# Mutating a minibinder against a bacterial heme oxygenase

The target was a heme oxygenase from Gammaproteobacteria, a member of the enzyme family that cleaves the heme ring.

Target sequence: MSPVLSALRTSTKEKHRILDASMPLANPEADWFDYIDHLNILATWLIPLEHWLAKHCDGPQGEQAPAFIRYSDLIALDLAQADALPANRCFDIASWPKQENSAYRWGISYVIEGSQLGGEFLYKRLSARLAPRKLGYLQGKQSGRWPAFLQALATYVVTPMDIDSACAGAVDAFDALLKQLPVREQL

Starting binder, 63 residues: MSEEFREEFRELIGYAGDFDREEVEDLFGDDDILDFFEFRYEYYADEFSLEEFFRRFVRRFFR

A model of the two together, with the target as the first chain:
């Protein structure tokens, strides 16, 4: 395992485990409303973040990585099927992202791209059960994208300083996503 | 990605299941799906064997 991948995993381990337990589609019995809830959480996170990332044309947003995808656009198409959505969460992007350098954005992009894994698995599990609803978001990624992203990440994020910046970006991206979760799992 | 992970993971699925073997091979023959579970497993590999990970986090999707 490359030094940057090892560092990213160690830095985000606890936050990843919280998300694994908390996201609506973690429930094997997830229904259409859980799907819409899940998409709203992701959209609140991705819309402002992807807008900010799209202002950059280098590093992970440029030719170093697989083509930049606005996953929030795919989410919006599926949300349009839901006429009566729950009230959206307030989102404030002020003061985050905290850095603009390429390595920091590699860390953010790692979290975004990692969050898109599982779409094919979920599609195969849910599509028949939720038919005739279209699950376009779950089908929106390209085969082989994740290995290509990881290879590029390990190629371009190699110095200790860049690895630290990537870990900061990943931690900040996870924290922003965690803040979008509803507060309902308190004991 | 790790060919050893993919071979071991497919064996666990086939061994553990009341599943239609053709359905299991179709679902878990997809490299993107295997990448997803490898990515998830890597966050738990310091506490769980792959078999323990499968039992706790994967099997619940195949009632």
């Amino acid at each position: 395992m490359s030094p940057v991948l090892s560092a990213l995993r160690t830095s985000t381990k606890e936050k990843h485990r919280i998300l694994d337990a908390s996201m609506p589609l973690a429930n094997p019995e997830a229904d259409w409303f859980d799907y819409i809830d899940h998409l709203n959480i992701l959209a609140t996170w991705l819309i402002p973040l992807e807008h900010w990332l799209a202002k950059h044309c280098d590093g992970p947003q440029g030719e170093q990585a697989p083509a930049f995808i606005r996953y929030s656009d795919l989410i919006a198409l599926d949300l349009a099927q839901a006429d009566a959505l729950p009230a959206n969460r307030c989102f404030d992007i002020a003061s985050w992202p905290k850095q603009e350098n390429s390595a920091y954005r590699w860390g953010i992009s790692y979290v975004i791209e990692g969050s898109q894994l599982g779409g094919e698995f979920l599609y195969k599990r849910l599509s028949a059960r939720l038919a005739p609803r279209k699950l376009g978001y779950l089908q929106g990624k390209q085969s082989g994208r994740w290995p290509a992203f990881l290879q590029a990440l390990a190629t371009y994020v190699v110095t200790p300083m860049d690895i630290d910046s990537a870990c900061a970006g990943a931690v900040d991206a996870f924290d922003a996503l965690l803040k979008q979760l509803p507060v309902r799992e308190q004991l | 990605m790790s060919e050893e992970f993919r071979e071991e993971f497919r064996e666990l699925i086939g061994y553990a299941g009341d599943f239609d073997r053709e359905e299991v091979e179709d679902l878990f023959g997809d490299d993107d799906i295997l990448d997803f579970f490898e990515f998830r497993y890597e966050y738990y590999a310091d506490e769980f064997s792959l078999e323990e990970f499968f039992r706790r986090f994967v099997r619940r999707f195949f009632r």

The site was mostly helical. On the target, R9, K13, H16, R17 and D20 formed a polar stretch beside a largely nonpolar surface around G114, L117, G118, F121 and W146, with E120, K124 and R125 at its rim. The binder's third helix supplied most of the contacts.

All structures and binding outcomes were computed, and none were measured. Each candidate was built on the incumbent, the best design so far, and compared with it. Mutations always refer to the binder.

## The nonpolar surface and its neighbors

The first candidate was F36→L, at a ring that lay against the target's L117, G118 and F121. The predicted consequence was strengthened binding, and it became the incumbent. Leucine kept the same partners, while the binder's D31 and D32 gained hydrogen bonds to target S143 and the G118 backbone. Some packing was lost at binder L27 and F37, so the helix may have settled differently.

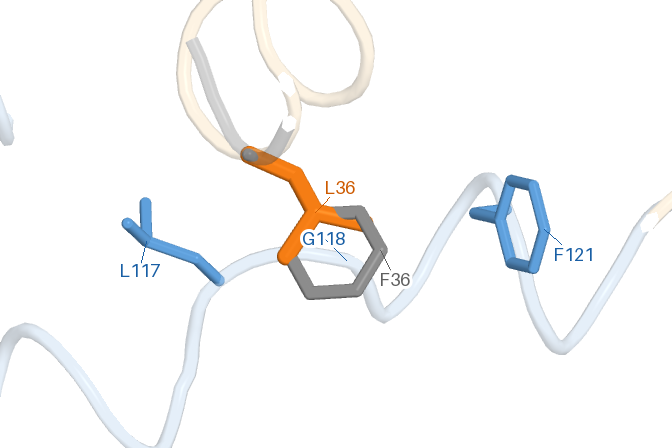
F36→L beside target L117, G118 and F121, with the old side chain gray, the new one orange and target residues blue. These views use one predicted model apiece and draw its polar contacts as dashes; the text counts only contacts that most of the models share.

In D30→N/E42→Q/F61→A, the aspartate had sat against the target's like-charged E120, the glutamate had touched M1 and paired with R9, and the ring had covered F121, K124 and R125. For complex formation, the prediction was a large loss, and the incumbent stayed. N30 and Q42 made hydrogen bonds, but the salt bridge to target R9 vanished and A61 packed only against F121. Lost charge pairing or lost bulk could have been responsible.

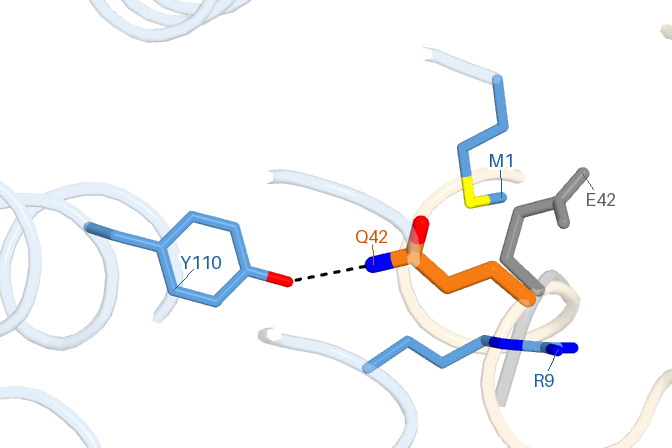
E42→Q with target M1, R9 and Y110.

Next came F39→Y/R40→Q/F61→L. F39 had rested against target H16, Y110, L117 and W146, R40 had formed a salt bridge with D20, and F61 had covered F121, K124 and R125. The modelled interaction benefited, and all three mutations were kept. Y39 traded target Y110 for G114, Q40 only grazed D20, and L61 retained F121. The contacts did not explain the gain, though the salt bridge was evidently dispensable here.

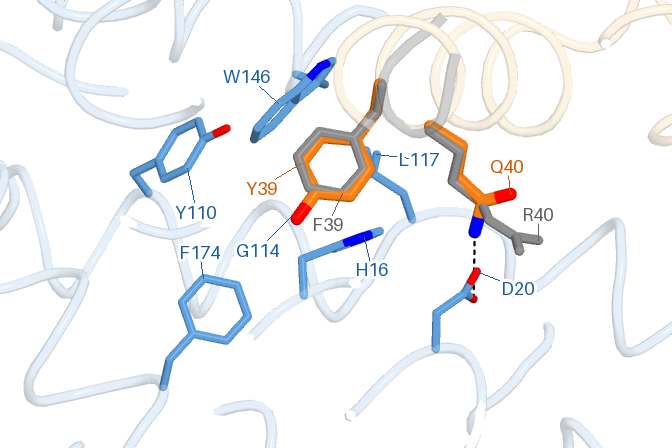
F39→Y/R40→Q among target H16, D20, Y110, G114, L117 and W146.

## The aromatic residues of the third helix

Y39→L/Y43→F/Y44→F replaced three tyrosines. Y39 had touched target H16, G114, L117 and W146. Y43 had lain along R9, K13 and H16, hydrogen-bonding to T12 and Y110, while Y44 had leaned on R17 and bonded to D20. Predicted binding weakened sharply, and the candidate was dropped. It could not be placed reliably on the target. Losing a ring and the hydroxyls together may have removed too much anchoring.

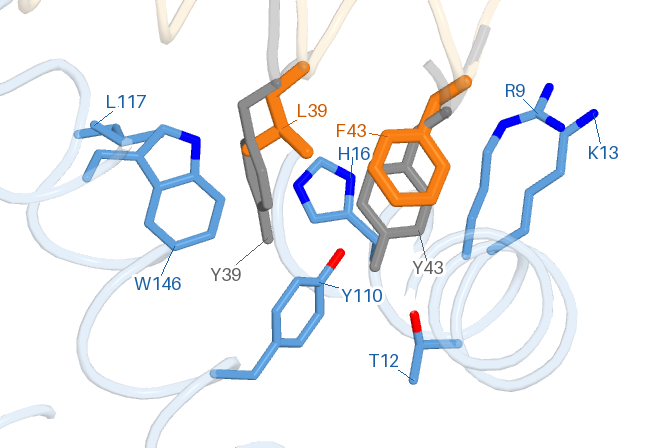
Y43→F and Y39→L near target R9, T12, K13, H16, Y110, L117 and W146.

F9→V/L36→Y combined a position lacking persistent target contact with the leucine over target L117, G118 and F121. The computed result was a gain in complex formation, making this the incumbent. Y36 kept those partners, V9 stayed clear, and the binder's Q40 gained a hydrogen bond to target H16. Tyrosine may have covered the surface well while offering its hydroxyl to water, but V9 could also have contributed.

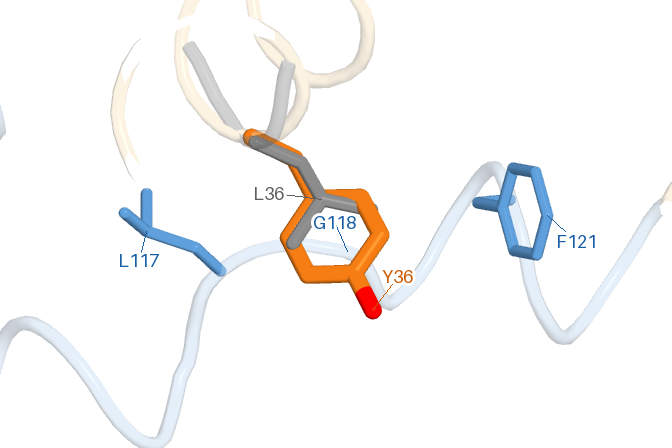
L36→Y over target L117, G118 and F121.

D30→N/D35→S/Y39→Q/Y43→H changed the aspartate near target E120, the aspartate against W146 and P147, and the tyrosines spanning the surface from R9 to W146. The predicted interaction suffered badly, and nothing was retained. N30 hardly reached E120, and neither S35 nor Q39 touched W146. H43 shifted toward target D20, losing the bonds to T12 and Y110. New hydrogen bonds apparently could not replace the broad packing of the old side chains.

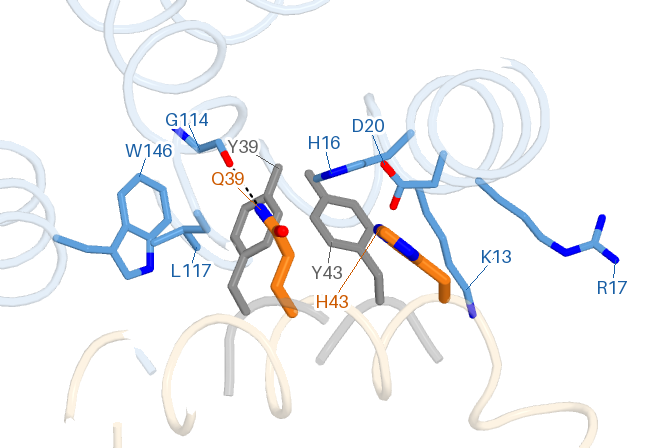
Y43→H and Y39→Q with target K13, H16, R17, D20, G114, L117 and W146.

## The loop by target E120 and the adjoining helices

In Y15→E/D30→S/D32→A, Y15 had made no lasting contact, D30 had faced target E120, and D32 had touched K141. The expected consequence was stronger binding, and the set was carried forward. S30 hydrogen-bonded to E120, A32 settled against it, and E15 remained off the interface. Removing negative charge near a glutamate plausibly helped, although the earlier candidates with neutral N30 showed that this alone guaranteed nothing.

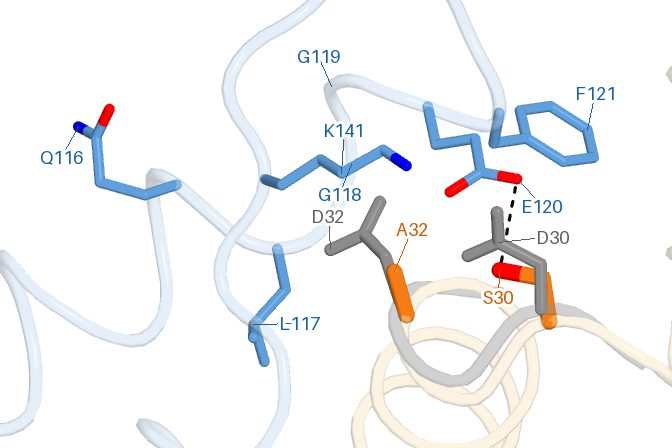
D32→A and D30→S near target L117, G118, E120, F121 and K141.

Y36→K/Y39→R/F57→Y altered the tyrosines covering target G114, L117, G118, F121 and W146, plus another ring against F121. Modelled complex formation showed a large loss, leaving the incumbent in place. No dependable binding arrangement emerged. Burying charged side chains on a nonpolar surface would probably be costly, though Y57 could not be excluded as a cause.

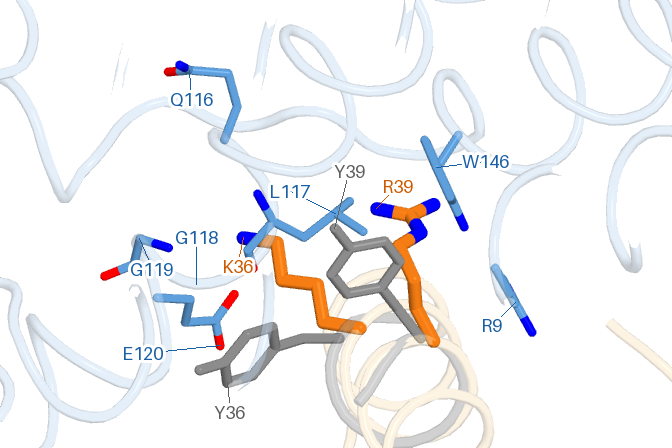
Y39→R and Y36→K, overlaid on the earlier design's pose, near target R9, L117, G118, E120 and W146.

## The polar stretch and the edges

Y43→F, on its own, removed the hydroxyl from the ring that lay along target R9, K13 and H16 and bonded to T12 and Y110. The predicted interaction was essentially unaffected, and tyrosine stayed. Phenylalanine kept the packing and the backbone hydrogen bond with target R17, but lost the bonds to T12 and Y110. The ring therefore seemed to matter more than its hydroxyl.

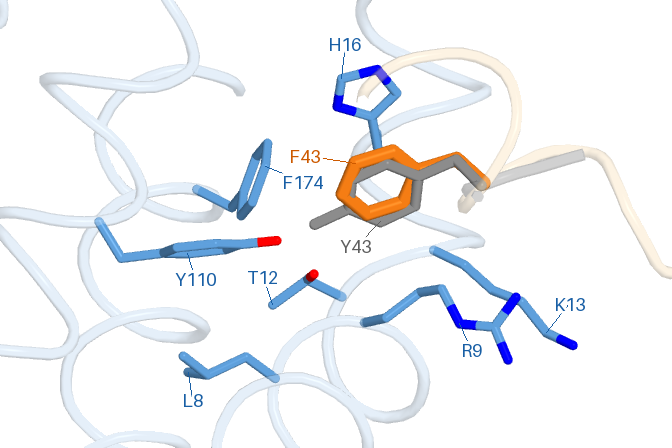
Y43→F among target R9, T12, K13, H16 and Y110.

In D35→E/E42→I/Y43→F/F57→Y, D35 had touched target W146 and P147, E42 had met M1 and paired with R9, Y43 had lined the polar stretch, and F57 had touched F121. Computed binding was much weaker, so the candidate was discarded. E35 left W146, I42 lost the salt bridge, F43 lost R9, and Y57 turned from F121 to bond with D20. Since F43 alone had been tolerated, the other mutations or their combination were the likelier cause.

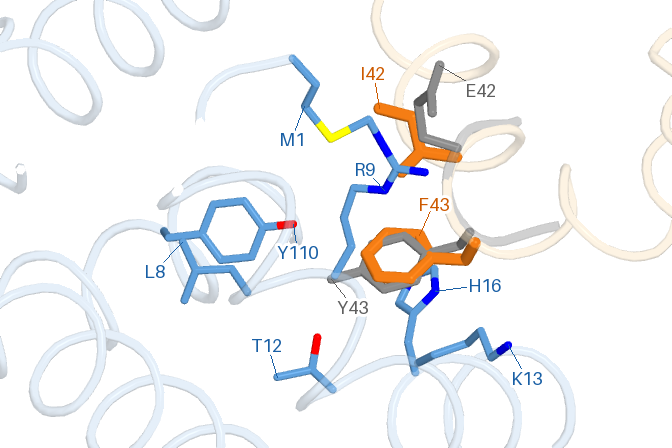
Y43→F and E42→I with target M1, R9, T12, K13, H16 and Y110.

L27→V/Y44→M/R63→I changed a leucine against target K124, the tyrosine at R17 and D20, and an arginine that touched P28 near the like-charged R125. The prediction showed no real difference in complex formation, and the incumbent remained. V27 still reached K124, whereas M44 and I63 made no sustained contact. Y44's interactions appeared expendable, unless relief of the repulsion at position 63 offset their loss.

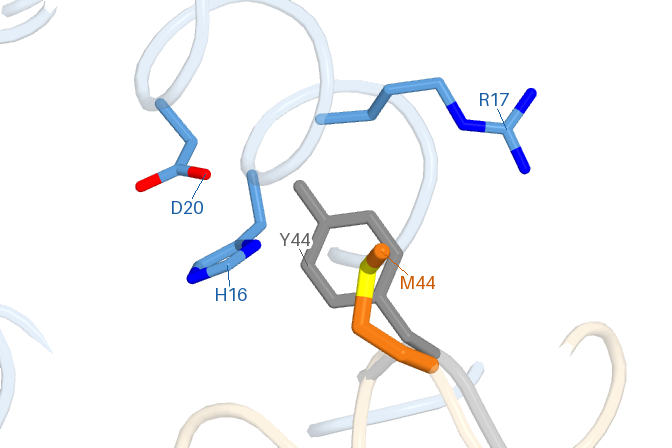
Y44→M near target H16, R17 and D20.

D46→K reversed a charge that had formed salt bridges with target K13 and R17. The modelled interaction was largely unchanged, and the mutation was not adopted. Lysine only brushed K13. These salt bridges may have contributed little because water competes well for exposed charges, and a flexible lysine can turn away.

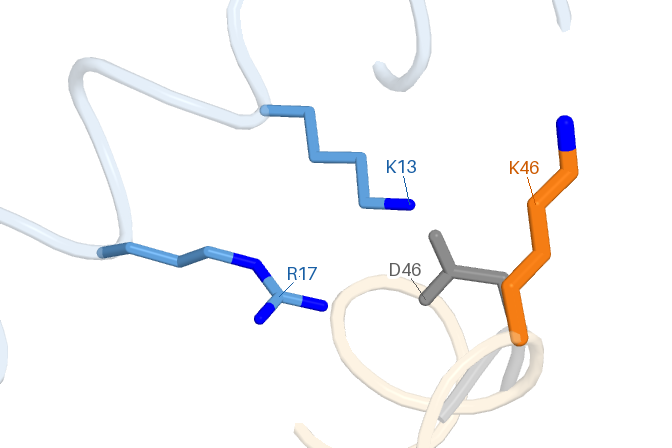
D46→K beside target K13 and R17.

In D31→Q/Y36→F/Q40→M, D31 had grazed target S143, Y36 had covered L117, G118 and F121, and Q40 had hydrogen-bonded to H16 and D20. Predicted binding was preserved, without displacing the incumbent. Q31 lost contact, F36 kept its partners, and M40 rested against H16. The binder's Y39 and R60 picked up polar contacts with target H16 and D20, respectively, perhaps compensating for Q40.

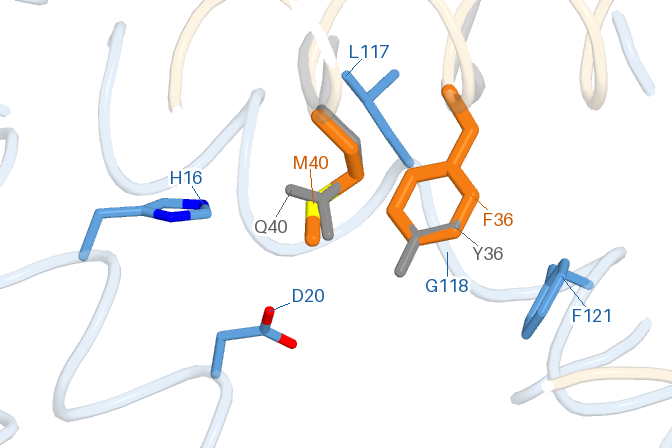
Y36→F and Q40→M with target H16, D20, L117, G118 and F121.

F5→R/D31→E/V58→L/F62→Y involved almost no interface, as only D31 had been even lightly in touch, with target S143. Complex formation showed a computed gain, and all four mutations were kept. None of the new side chains engaged the target consistently, so contacts offered no explanation. An effect on the binder's own fold was possible.

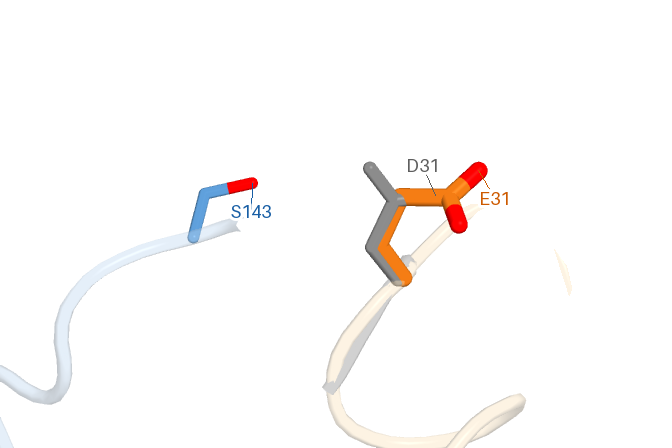
D31→E near target S143.

## Along the length of the third helix

In I33→R/E42→K/Y44→F, I33 had lain against target E120 and F121, E42 against M1 and R9, and Y44 against R17 with a bond to D20. The expected interaction suffered heavily, and the candidate was set aside. R33 gained a salt bridge to E120 but left F121, K42 put a positive charge beside R9, and F44 moved to H16. The new ion pair seemingly could not offset lost packing and possible repulsion.

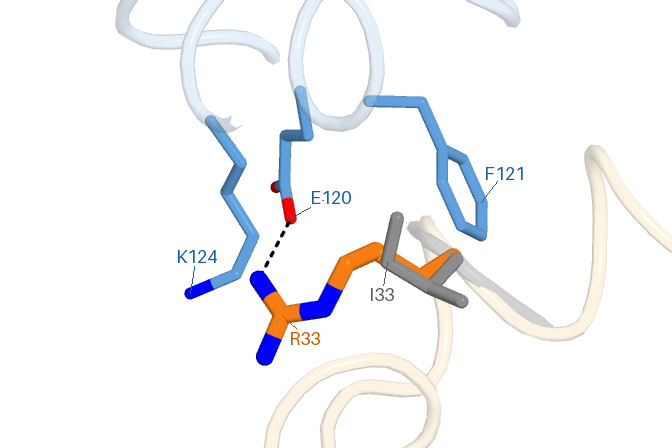
I33→R with target E120, F121 and K124.

D35→E/E42→G/Y44→R changed the residues contacting target W146 and P147, M1 and R9, and R17 and D20, respectively. The predicted consequence was greatly weakened binding, and the incumbent held. The variant found no well-defined position on the target. Glycine could have destabilized the helix, R44 could have been repelled by target R17, and E35 could have fitted poorly.

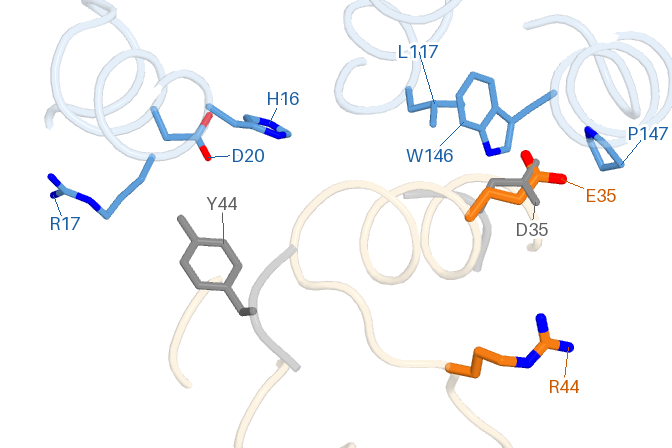
D35→E and Y44→R near target H16, R17, D20, L117, W146 and P147.

R63→Q replaced the binder's terminal residue, which had touched target P28. Modelled complex formation hardly differed, and arginine was retained. Glutamine made no regular contact, which suggested, as I63 had, that this position contributed little.

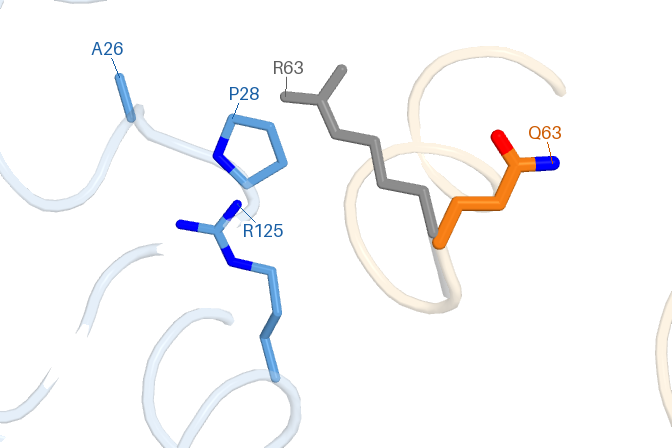
R63→Q near target A26, P28 and R125.

D35→E/Y36→F/Y39→I/Y43→K altered the aspartate against target W146 and P147 and the tyrosines running from F121 across L117 to the polar stretch. The computed interaction suffered severely, and the mutations were discarded. No convincing complex was obtained. F36 had been tolerated before, so likelier causes were the longer E35, the missing rings at 39 and 43, or a lysine facing the target's basic residues.

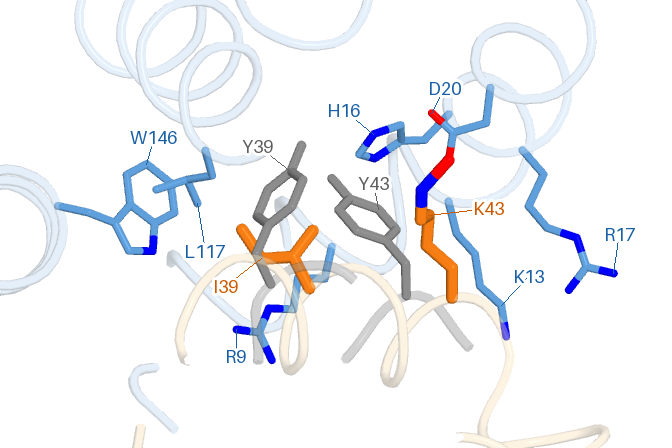
Y43→K and Y39→I near target R9, K13, H16, R17, D20, L117 and W146.

## What the target wants from a binder

The best design overall was the incumbent established by F5→R/D31→E/V58→L/F62→Y. It also carried V9, E15, S30, A32, Y36, Y39, Q40 and L61. Its predicted binding was far better than the starting binder's, and its interface was modelled with confidence.

Final sequence: MSEERREEVRELIGEAGDFDREEVEDLFGSEAILDYFEYQYEYYADEFSLEEFFRRFLRRLYR

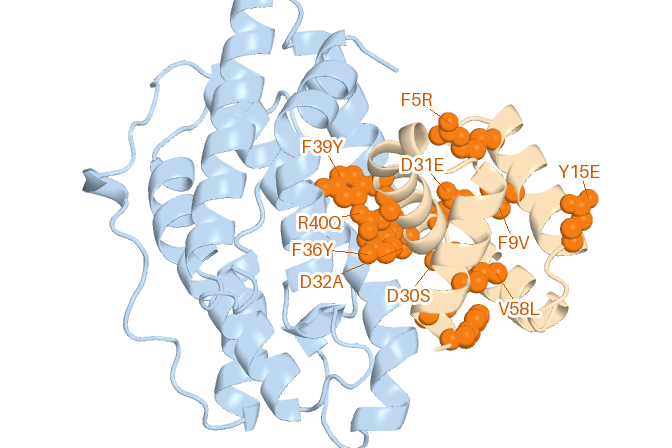
The whole final complex, with the target pale blue, the binder pale orange and side chains differing from the start shown as orange spheres.

The predictions favor aromatic rings at binder positions 39 and 43, the former between target H16, L117 and W146, the latter along R9, K13 and H16. The hydroxyl at 43 is optional. Position 36, over target L117, G118 and F121, needs a sizeable uncharged side chain, with tyrosine, leucine and phenylalanine all workable. Nonpolar I33, F57 and L61 complete the cover of target F121, while the small, neutral S30 and A32 suit the neighborhood of E120.

The predictions also favor keeping the binder's D35 against target W146 and P147, and E42 beside R9. Every candidate that changed either one, or removed the ring at 39 or 43, fared much worse, although each carried other mutations too. Positions 40, 46 and 63 were more forgiving, and 44 accepted methionine in one combination.

The main things to avoid, on these predictions, are charges on the target's nonpolar surface and giving up broad packing for an extra hydrogen bond or salt bridge.